# Mutational analysis of a minibinder against a DUF402 domain-containing protein

The surface covered by the binder, on a DUF402 domain-containing protein from Blastocatellia, consisted mainly of β-strands and adjoining loops, with aromatic, small polar and charged side chains. The 80-residue binder met it with a long N-terminal loop and two helices.

Target sequence: MDQTIITVNSRKFDRSISRTWTCELVEADESLITLLGVFTFDVSHPNLGAIAQGTVSYEYFWQDRWYNVFRFHNPDGSLRNWYCNICMPPEFVGTTLDYIDLDIDIVIWPDGTREVLDRDEFAANAAAFKYPADIINNAETALSDVLAMIDNAEFPFS

Starting binder sequence: GKRNRFPYNSQFADDDDDDTEEGLLRRLEHALKNFQIQIEYFRERKDSLTEEELEDYRNIFKSFIELIENLLKKLEEVQQ

This is the structural model for those sequences.
Amino acid sequence: MDQTIITVNSRKFDRSISRTWTCELVEADESLITLLGVFTFDVSHPNLGAIAQGTVSYEYFWQDRWYNVFRFHNPDGSLRNWYCNICMPPEFVGTTLDYIDLDIDIVIWPDGTREVLDRDEFAANAAAFKYPADIINNAETALSDVLAMIDNAEFPFS
Amino acid sequence: GKRNRFPYNSQFADDDDDDTEEGLLRRLEHALKNFQIQIEYFRERKDSLTEEELEDYRNIFKSFIELIENLLKKLEEVQQ
Repeated sequence: MDQTIITVNSRKFDRSISRTWTCELVEADESLITLLGVFTFDVSHPNLGAIAQGTVSYEYFWQDRWYNVFRFHNPDGSLRNWYCNICMPPEFVGTTLDYIDLDIDIVIWPDGTREVLDRDEFAANAAAFKYPADIINNAETALSDVLAMIDNAEFPFS
Repeated sequence: GKRNRFPYNSQFADDDDDDTEEGLLRRLEHALKNFQIQIEYFRERKDSLTEEELEDYRNIFKSFIELIENLLKKLEEVQQ
């Protein structure tokens, strides 16, 4: 069984690519795309700390939702954290998955603590790029929806 | 390869808000490392790839080229 490699592009509001990585396709249906990635070297993240080589990422992209959720596992298999991006719904064409990032991120740790990141950046970018009102409303609704999913331990938060 | 040889997940390598010269250089370094990993994956598999899989790798390479070009544009802006 051959793996299918998916290229993921995170884009800014002006559609320029800001990050690119690849994952294995685990499964996809009309509603949810599940990818699997692995860190191939150690990295340092200002909010997540040191992420070790061999850390596994299960990446969940709903085709109609304004967020995605990544679930990280340490190299020993234990849960490391969840990381959520508020974004526009992805476009999945062929083996390329593209999404526009909308700045707000959420980190959830195994003990249940959570941090909402970069709300100030979202406000600044909304003003600078003149985000249309529907985009602002969808982003704020998406943030509220993710927080409720976490509170209710809904898939993929448990 | 018999084991899962997934490429590096670069989304969390750097804060993409760090548009200082040093931040951009670090993002560029990580993009180049990831691109090199994709080239090595291609070399290891090229004799067993279907035509569709060959096209997939061409698209991977194109995405990394676009990312690198965007980082270089940002670096020029900071240096002015």

All structures and binding effects described here were computed, not measured. Each mutant was compared with its parent, the best design up to that point, and all mutations were in the binder.

(1) Phe6Trp + Glu66Trp + Leu67Tyr enlarged three side chains. In the loop, Phe6 had touched target Gln3 and Glu24; in the second helix, Glu66 had paired with target Arg11, and Leu67 had covered target Ile17 to Arg19. The change seemed to hurt predicted binding severely. No reliable pose emerged, so excess bulk and loss of the salt bridge remained only possible causes.

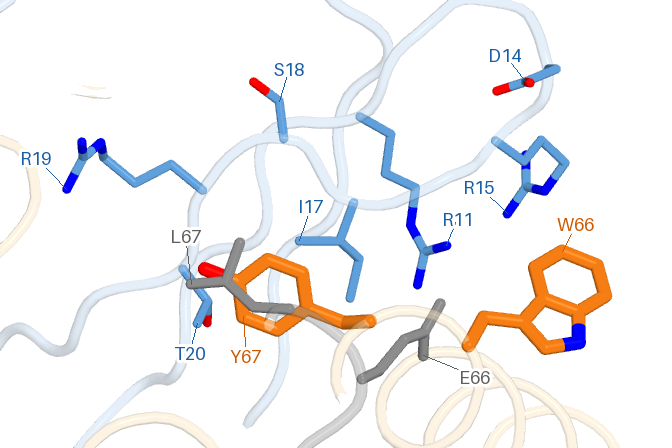
Leu67Tyr and Glu66Trp near target Arg11 and Ile17, with old side chains gray, new ones orange and target residues blue. Dashes in these pictures mark polar contacts in a single prediction; the text follows the consensus of the predictions, so the two can differ.

(2) Asn4Trp + Ser10Glu + Leu67Val altered Leu67 and two loop residues with little or no target contact. With these mutations, the binder was predicted to bind far worse. Trp4 reached target Val38 and Val67 met target Ile17 and Thr20, but binder Asp17 lost its salt bridge to target Lys12, which may have outweighed the new packing.

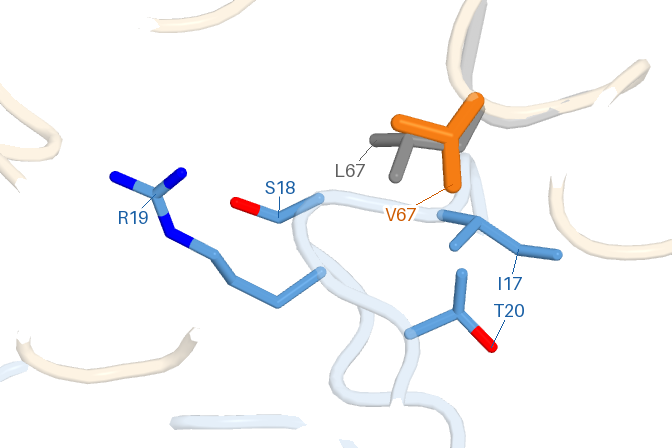
Leu67Val beside target Ile17 to Thr20.

(3) Phe6Arg + Tyr8His + Asp15Tyr replaced loop residues lying against target Gln3 and Glu24, Phe39, and Pro46, respectively. The prediction classed this mutant as affinity-reducing. His8 met target Ile5 and Tyr15 met target His45 and Tyr83, while Arg6 found no lasting partner, perhaps because a flexible, charged chain substituted poorly for a ring.

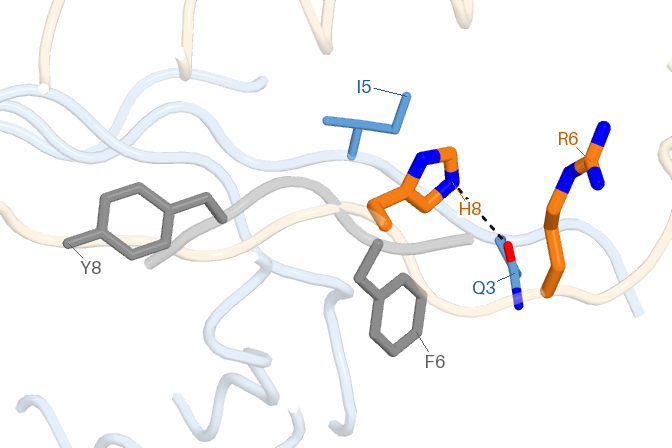
Tyr8His and Phe6Arg near target Gln3 and Ile5, with the parent overlaid on the new pose.

(4) Tyr8Phe + Gln11His + Glu66Arg changed the partners of target Phe39, of Trp21 and Phe70, and of Arg11, respectively. Predicted binding appeared to suffer. Phe8 moved to target Thr22 through Glu24, binder Phe6 lost its packing, and His11 made only glancing contact. Arg66 faced target Arg11, probably turning attraction into repulsion.

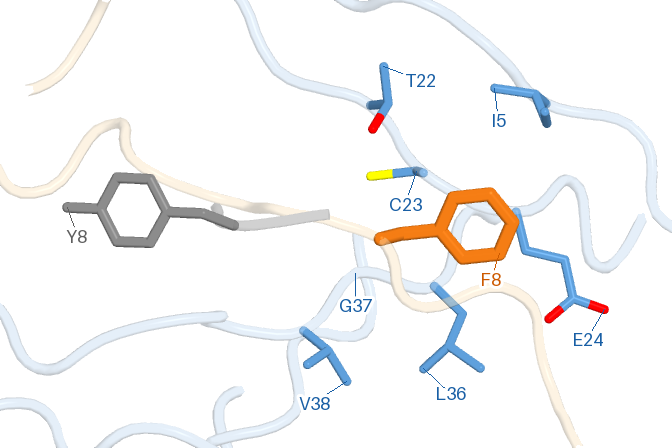
Tyr8Phe near target Thr22 to Glu24, with the parent overlaid on the new pose.

(5) Phe6Tyr + Asp14Glu + Glu66Lys altered Phe6 and Glu66 again, along with Asp14, whose backbone had hydrogen-bonded to target Arg19. So modified, the binder was expected to bind worse. Tyr6 disengaged, Glu14 lacked the hydrogen bond, and Lys66 rested on target Ile17 without a salt bridge. Any of these losses could have contributed.

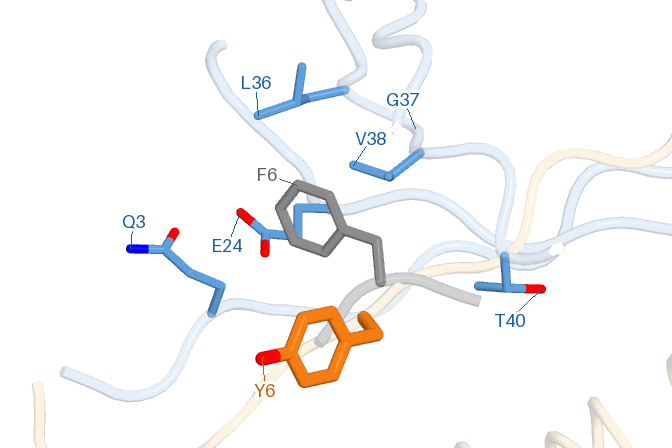
Phe6Tyr near target Gln3, Glu24 and Val38.

(6) Phe6Met + Arg45Met + Phe64Met replaced Phe6, an arginine grazing target Gln3 and Ile5, and a ring on target Thr20. The mutant was computed to be roughly affinity-neutral. Met6 retained target Glu24, and Met45 reached target Met1, possibly offsetting the looser contact of Met64.

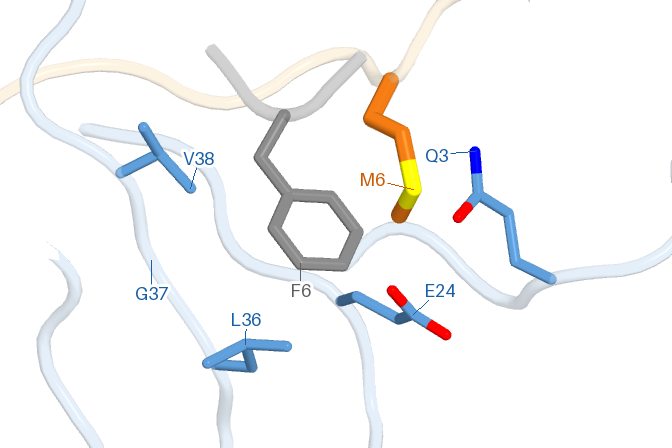
Phe6Met near target Gln3 and Glu24.

(7) Tyr8Phe + Asn34Gln + Asp56Gln removed a hydroxyl and lengthened two helical side chains. Tyr8 had lain on target Phe39, Asn34 had grazed target Thr40 and Phe41, and Asp56 had hydrogen-bonded to target Thr95. The combination seemed to help predicted binding and became the parent. Phe8 settled on target Ile5, while Gln34 and Gln56 bonded to the target backbone at Thr20 and Ile5, respectively. The reach of glutamine plausibly helped, although no mutation was tested alone.

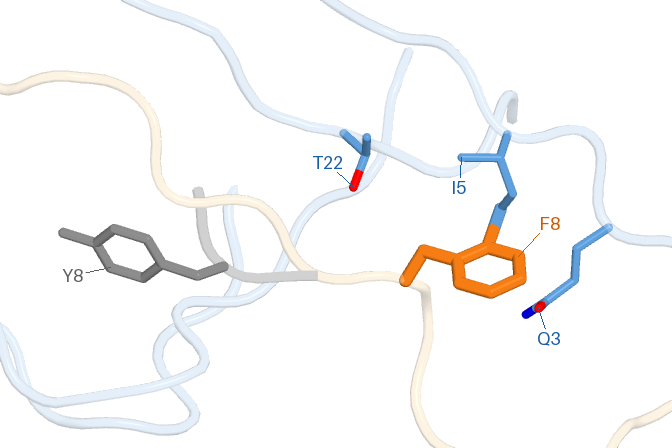
Tyr8Phe near target Ile5 and Thr22, with the previous parent overlaid on the new pose.

(8) Gly1Ala + Asp14Asn + Gln56Arg changed the free terminus, a residue skimming target Ser44 and His45, and the glutamine bonded to target Ile5. With these in place, weaker binding was predicted. Arg56 bonded to the backbone of target Gln3 instead, suggesting that glutamine fitted this strand better.

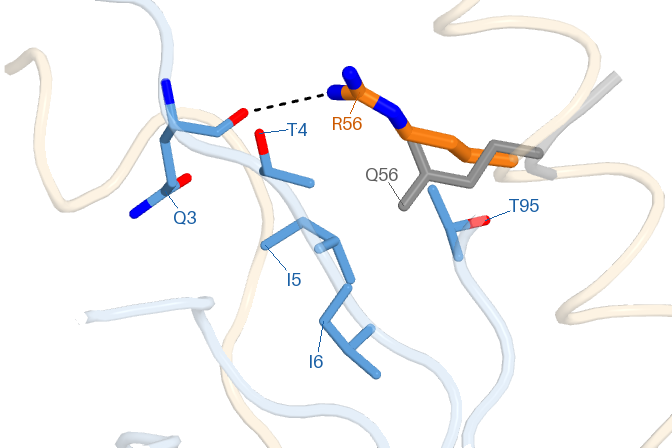
Gln56Arg near target Gln3, Ile5 and Thr95.

(9) Phe12Met + Arg27Val + Glu66Val removed a ring nestled among target Phe39, Phe70, Phe72 and Tyr83, a marginal contact with target Ser18, and the salt bridge to target Arg11. The mutant was predicted to be strongly affinity-reducing. It could not be placed on the target with confidence, leaving no contacts to explain the result.

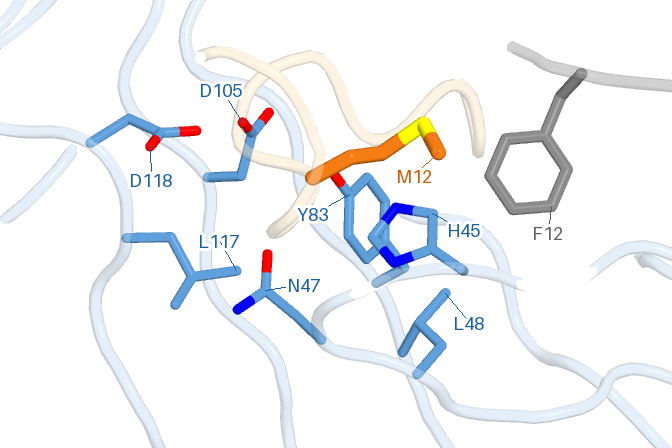
Phe12Met near target His45, Leu48 and Tyr83, with the mutant overlaid on the parent's pose.

(10) Asn9Thr + Phe12Ile + Asp14Glu altered the loop, where Asn9 had hydrogen-bonded to target Thr22, Phe12 had occupied the aromatic pocket, and Asp14 had skimmed target Ser44 and His45. Modelled binding appeared to benefit, and this mutant became the parent. Thr9 kept the backbone pairing and Glu14 stayed peripheral. Ile12 exchanged target Phe70 for His45 and Leu48, so a compact, branched hydrophobe may have suited the pocket.

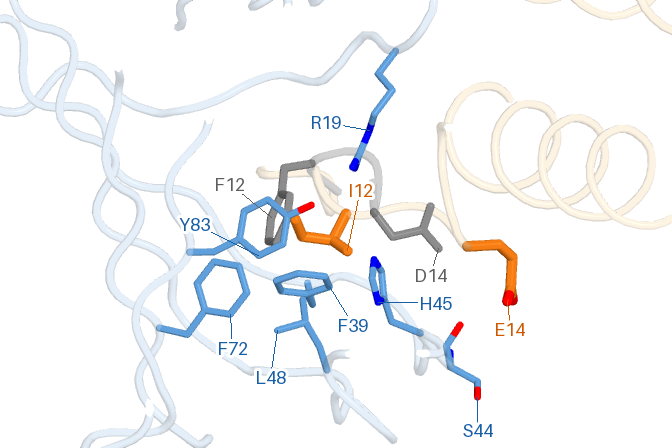
Phe12Ile and Asp14Glu near target Phe39, His45, Leu48 and Phe72.

(11) Gln11Pro + Ala13Gly replaced a glutamine hydrogen-bonded to target Ser57 and Glu59 and an alanine grazing target Arg19 and His45. With both made, the binder was expected to bind about equally well. Pro11 lost those bonds but packed against target Ser57, Glu59 and the surrounding aromatic rings, which perhaps compensated.

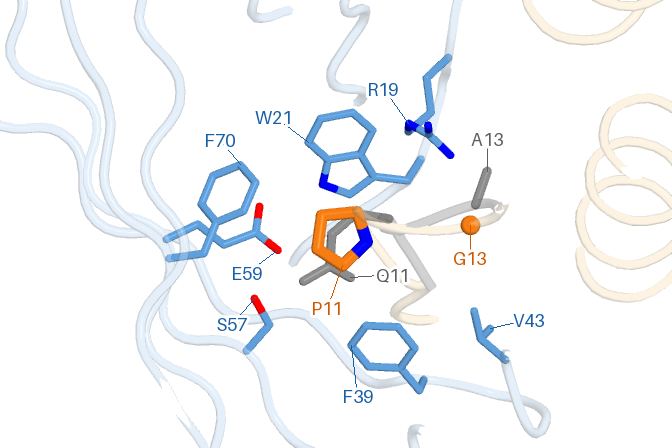
Gln11Pro and Ala13Gly near target Trp21, Ser57 and Glu59.

(12) Phe6Ile + Gln11Pro combined the same glutamine replacement with loss of a ring then resting on target Ile5. The computed effect was affinity-reducing. Ile6 shifted to target Glu24 and Leu36, and binder Asn4 and Pro7 lost hydrogen bonds. Pro11 packed only against target Trp21 and Phe70, possibly too little to repay the glutamine's lost bonds.

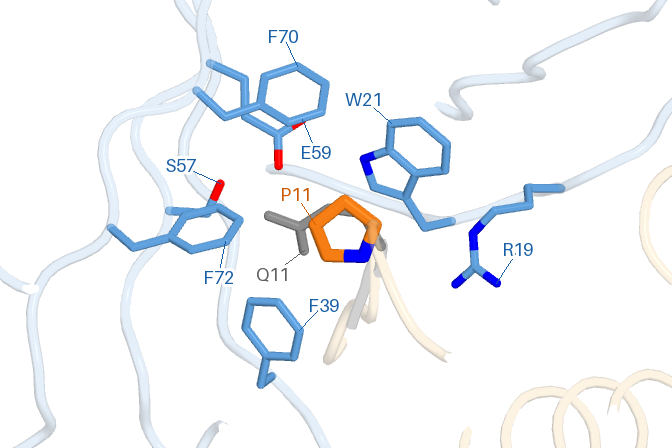
Gln11Pro near target Arg19, Trp21 and Phe70.

(13) Gln38Met + Ile60Ala changed two helical residues that met target Thr22, by a hydrogen bond and by packing, respectively. The pair seemed to improve predicted binding and was carried forward. Met38 only brushed Thr22, while the backbones of Ala60 and binder Phe8 bonded to target Thr7 and Thr22, respectively. The smaller alanine may have allowed a closer approach, though its effect was not isolated.

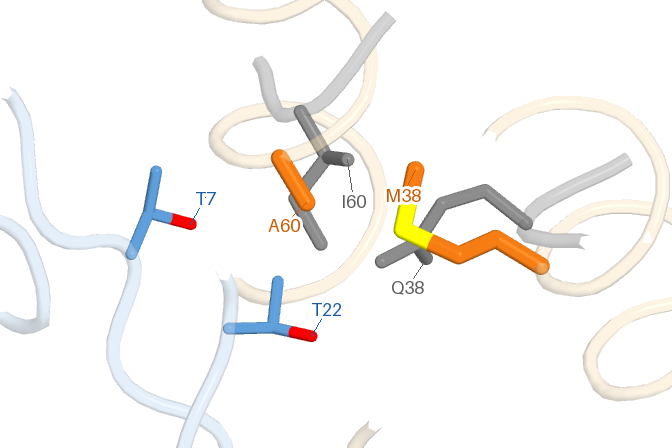
Ile60Ala and Gln38Met near target Thr7 and Thr22.

(14) Ser10Gly + Asp16Pro removed a hydroxyl bonded to target Thr40 and Phe41 and a carboxylate paired with target Lys12 and Arg19. Given these mutations, the binder was predicted to bind far worse. The pose changed, with Gly10 bonding to Thr40 through its backbone and Pro16 lying on target Val38. Losing both polar anchors together may have released the loop.

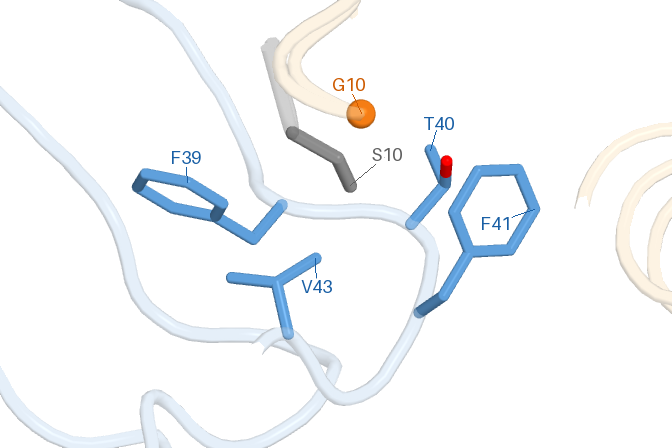
Ser10Gly near target Thr40 and Phe41.

(15) Gln11Pro + Asp16Pro removed the same carboxylate and a glutamine that now only grazed target Arg19 to Trp21. This mutant was classed as about neutral in predicted affinity. Pro16 lost the salt bridges, but Pro11 packed against target Trp21 and Phe70. Either this compensated, or Ser10 had been the more serious loss in the preceding mutant.

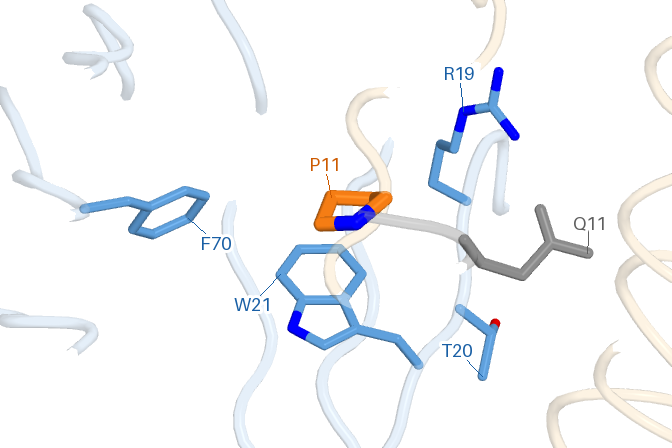
Gln11Pro beside target Arg19 to Trp21 and Phe70.

(16) Phe6Ile + Asp16Pro again removed those salt bridges, together with a ring now on target Val38. The pair seemed to leave modelled binding little changed. Ile6 kept a backbone bond to target Gln3, Pro16 lay against target Arg19, and binder Gln34 gained a bond to target Thr20. The charge of Asp16 thus appeared dispensable here.

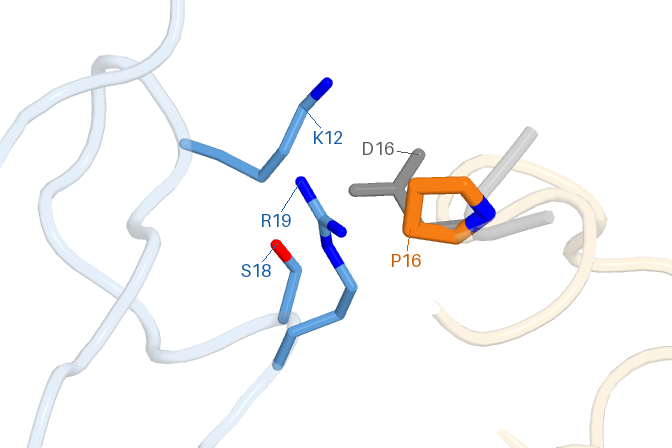
Asp16Pro near target Lys12, Ser18 and Arg19.

(17) Gln11Pro + Ala13Gly + Asp17Asn altered the loosely engaged glutamine, an alanine on target Phe39, and an aspartate paired with target Lys12 but close to target Asp118 and Glu121. So changed, the binder was expected to bind about as well as its parent. Pro11 packed into the aromatic pocket while Gly13 lost contact with Phe39. Asn17 hydrogen-bonded to Lys12, probably trading some attraction for less repulsion.

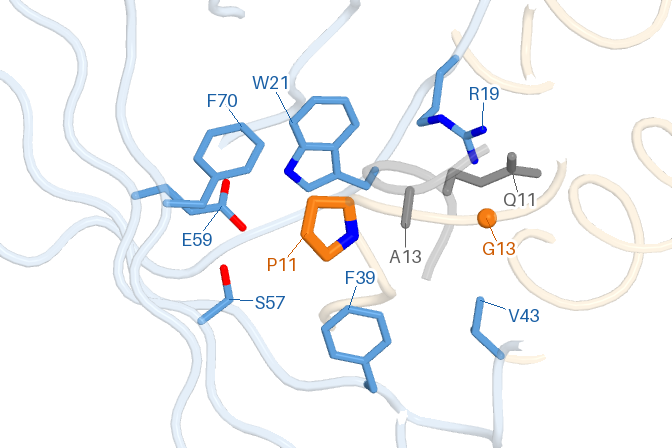
Gln11Pro and Ala13Gly near target Trp21 and Phe39, with the parent overlaid on the new pose.

Mutant 13 was the best design overall, with a confidently modelled interface and far better predicted binding than the start. It carried Tyr8Phe + Asn9Thr + Phe12Ile + Asp14Glu + Asn34Gln + Gln38Met + Asp56Gln + Ile60Ala.

Final binder sequence: GKRNRFPFTSQIAEDDDDDTEEGLLRRLEHALKQFQIMIEYFRERKDSLTEEELEQYRNAFKSFIELIENLLKKLEEVQQ

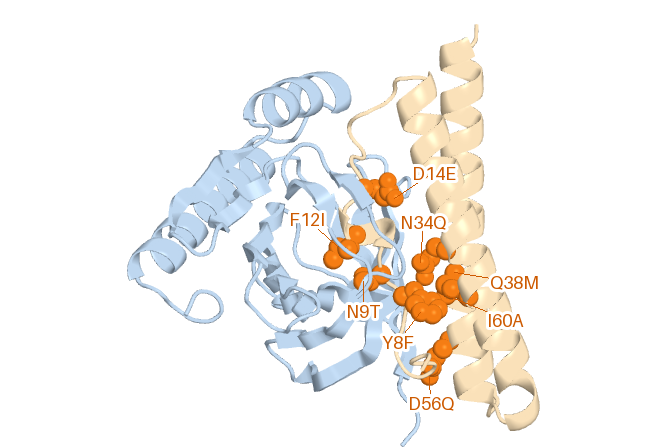
The final complex, with the target pale blue, the binder pale orange and the mutated side chains as orange spheres.

In the binder's loop, the predictions favored backbone pairing of positions 8 and 9 with target Thr22 and Val38, serine at 10 beside target Thr40, and a branched hydrophobe at 12 among target Trp21, Phe39, Phe70 and Phe72. In the helices, they favored glutamines at 34 and 56 for hydrogen bonding, a small residue at 60 together with methionine at 38, an acid at 66 facing target Arg11, and leucine at 67 against target Ile17. Because mutations were always combined, these preferences remained inferences. The predictions disfavored combinations that removed the acid at 66, replaced Leu67, put arginine at 6 or 56, or stripped the polar side chains from 10 and 16 together.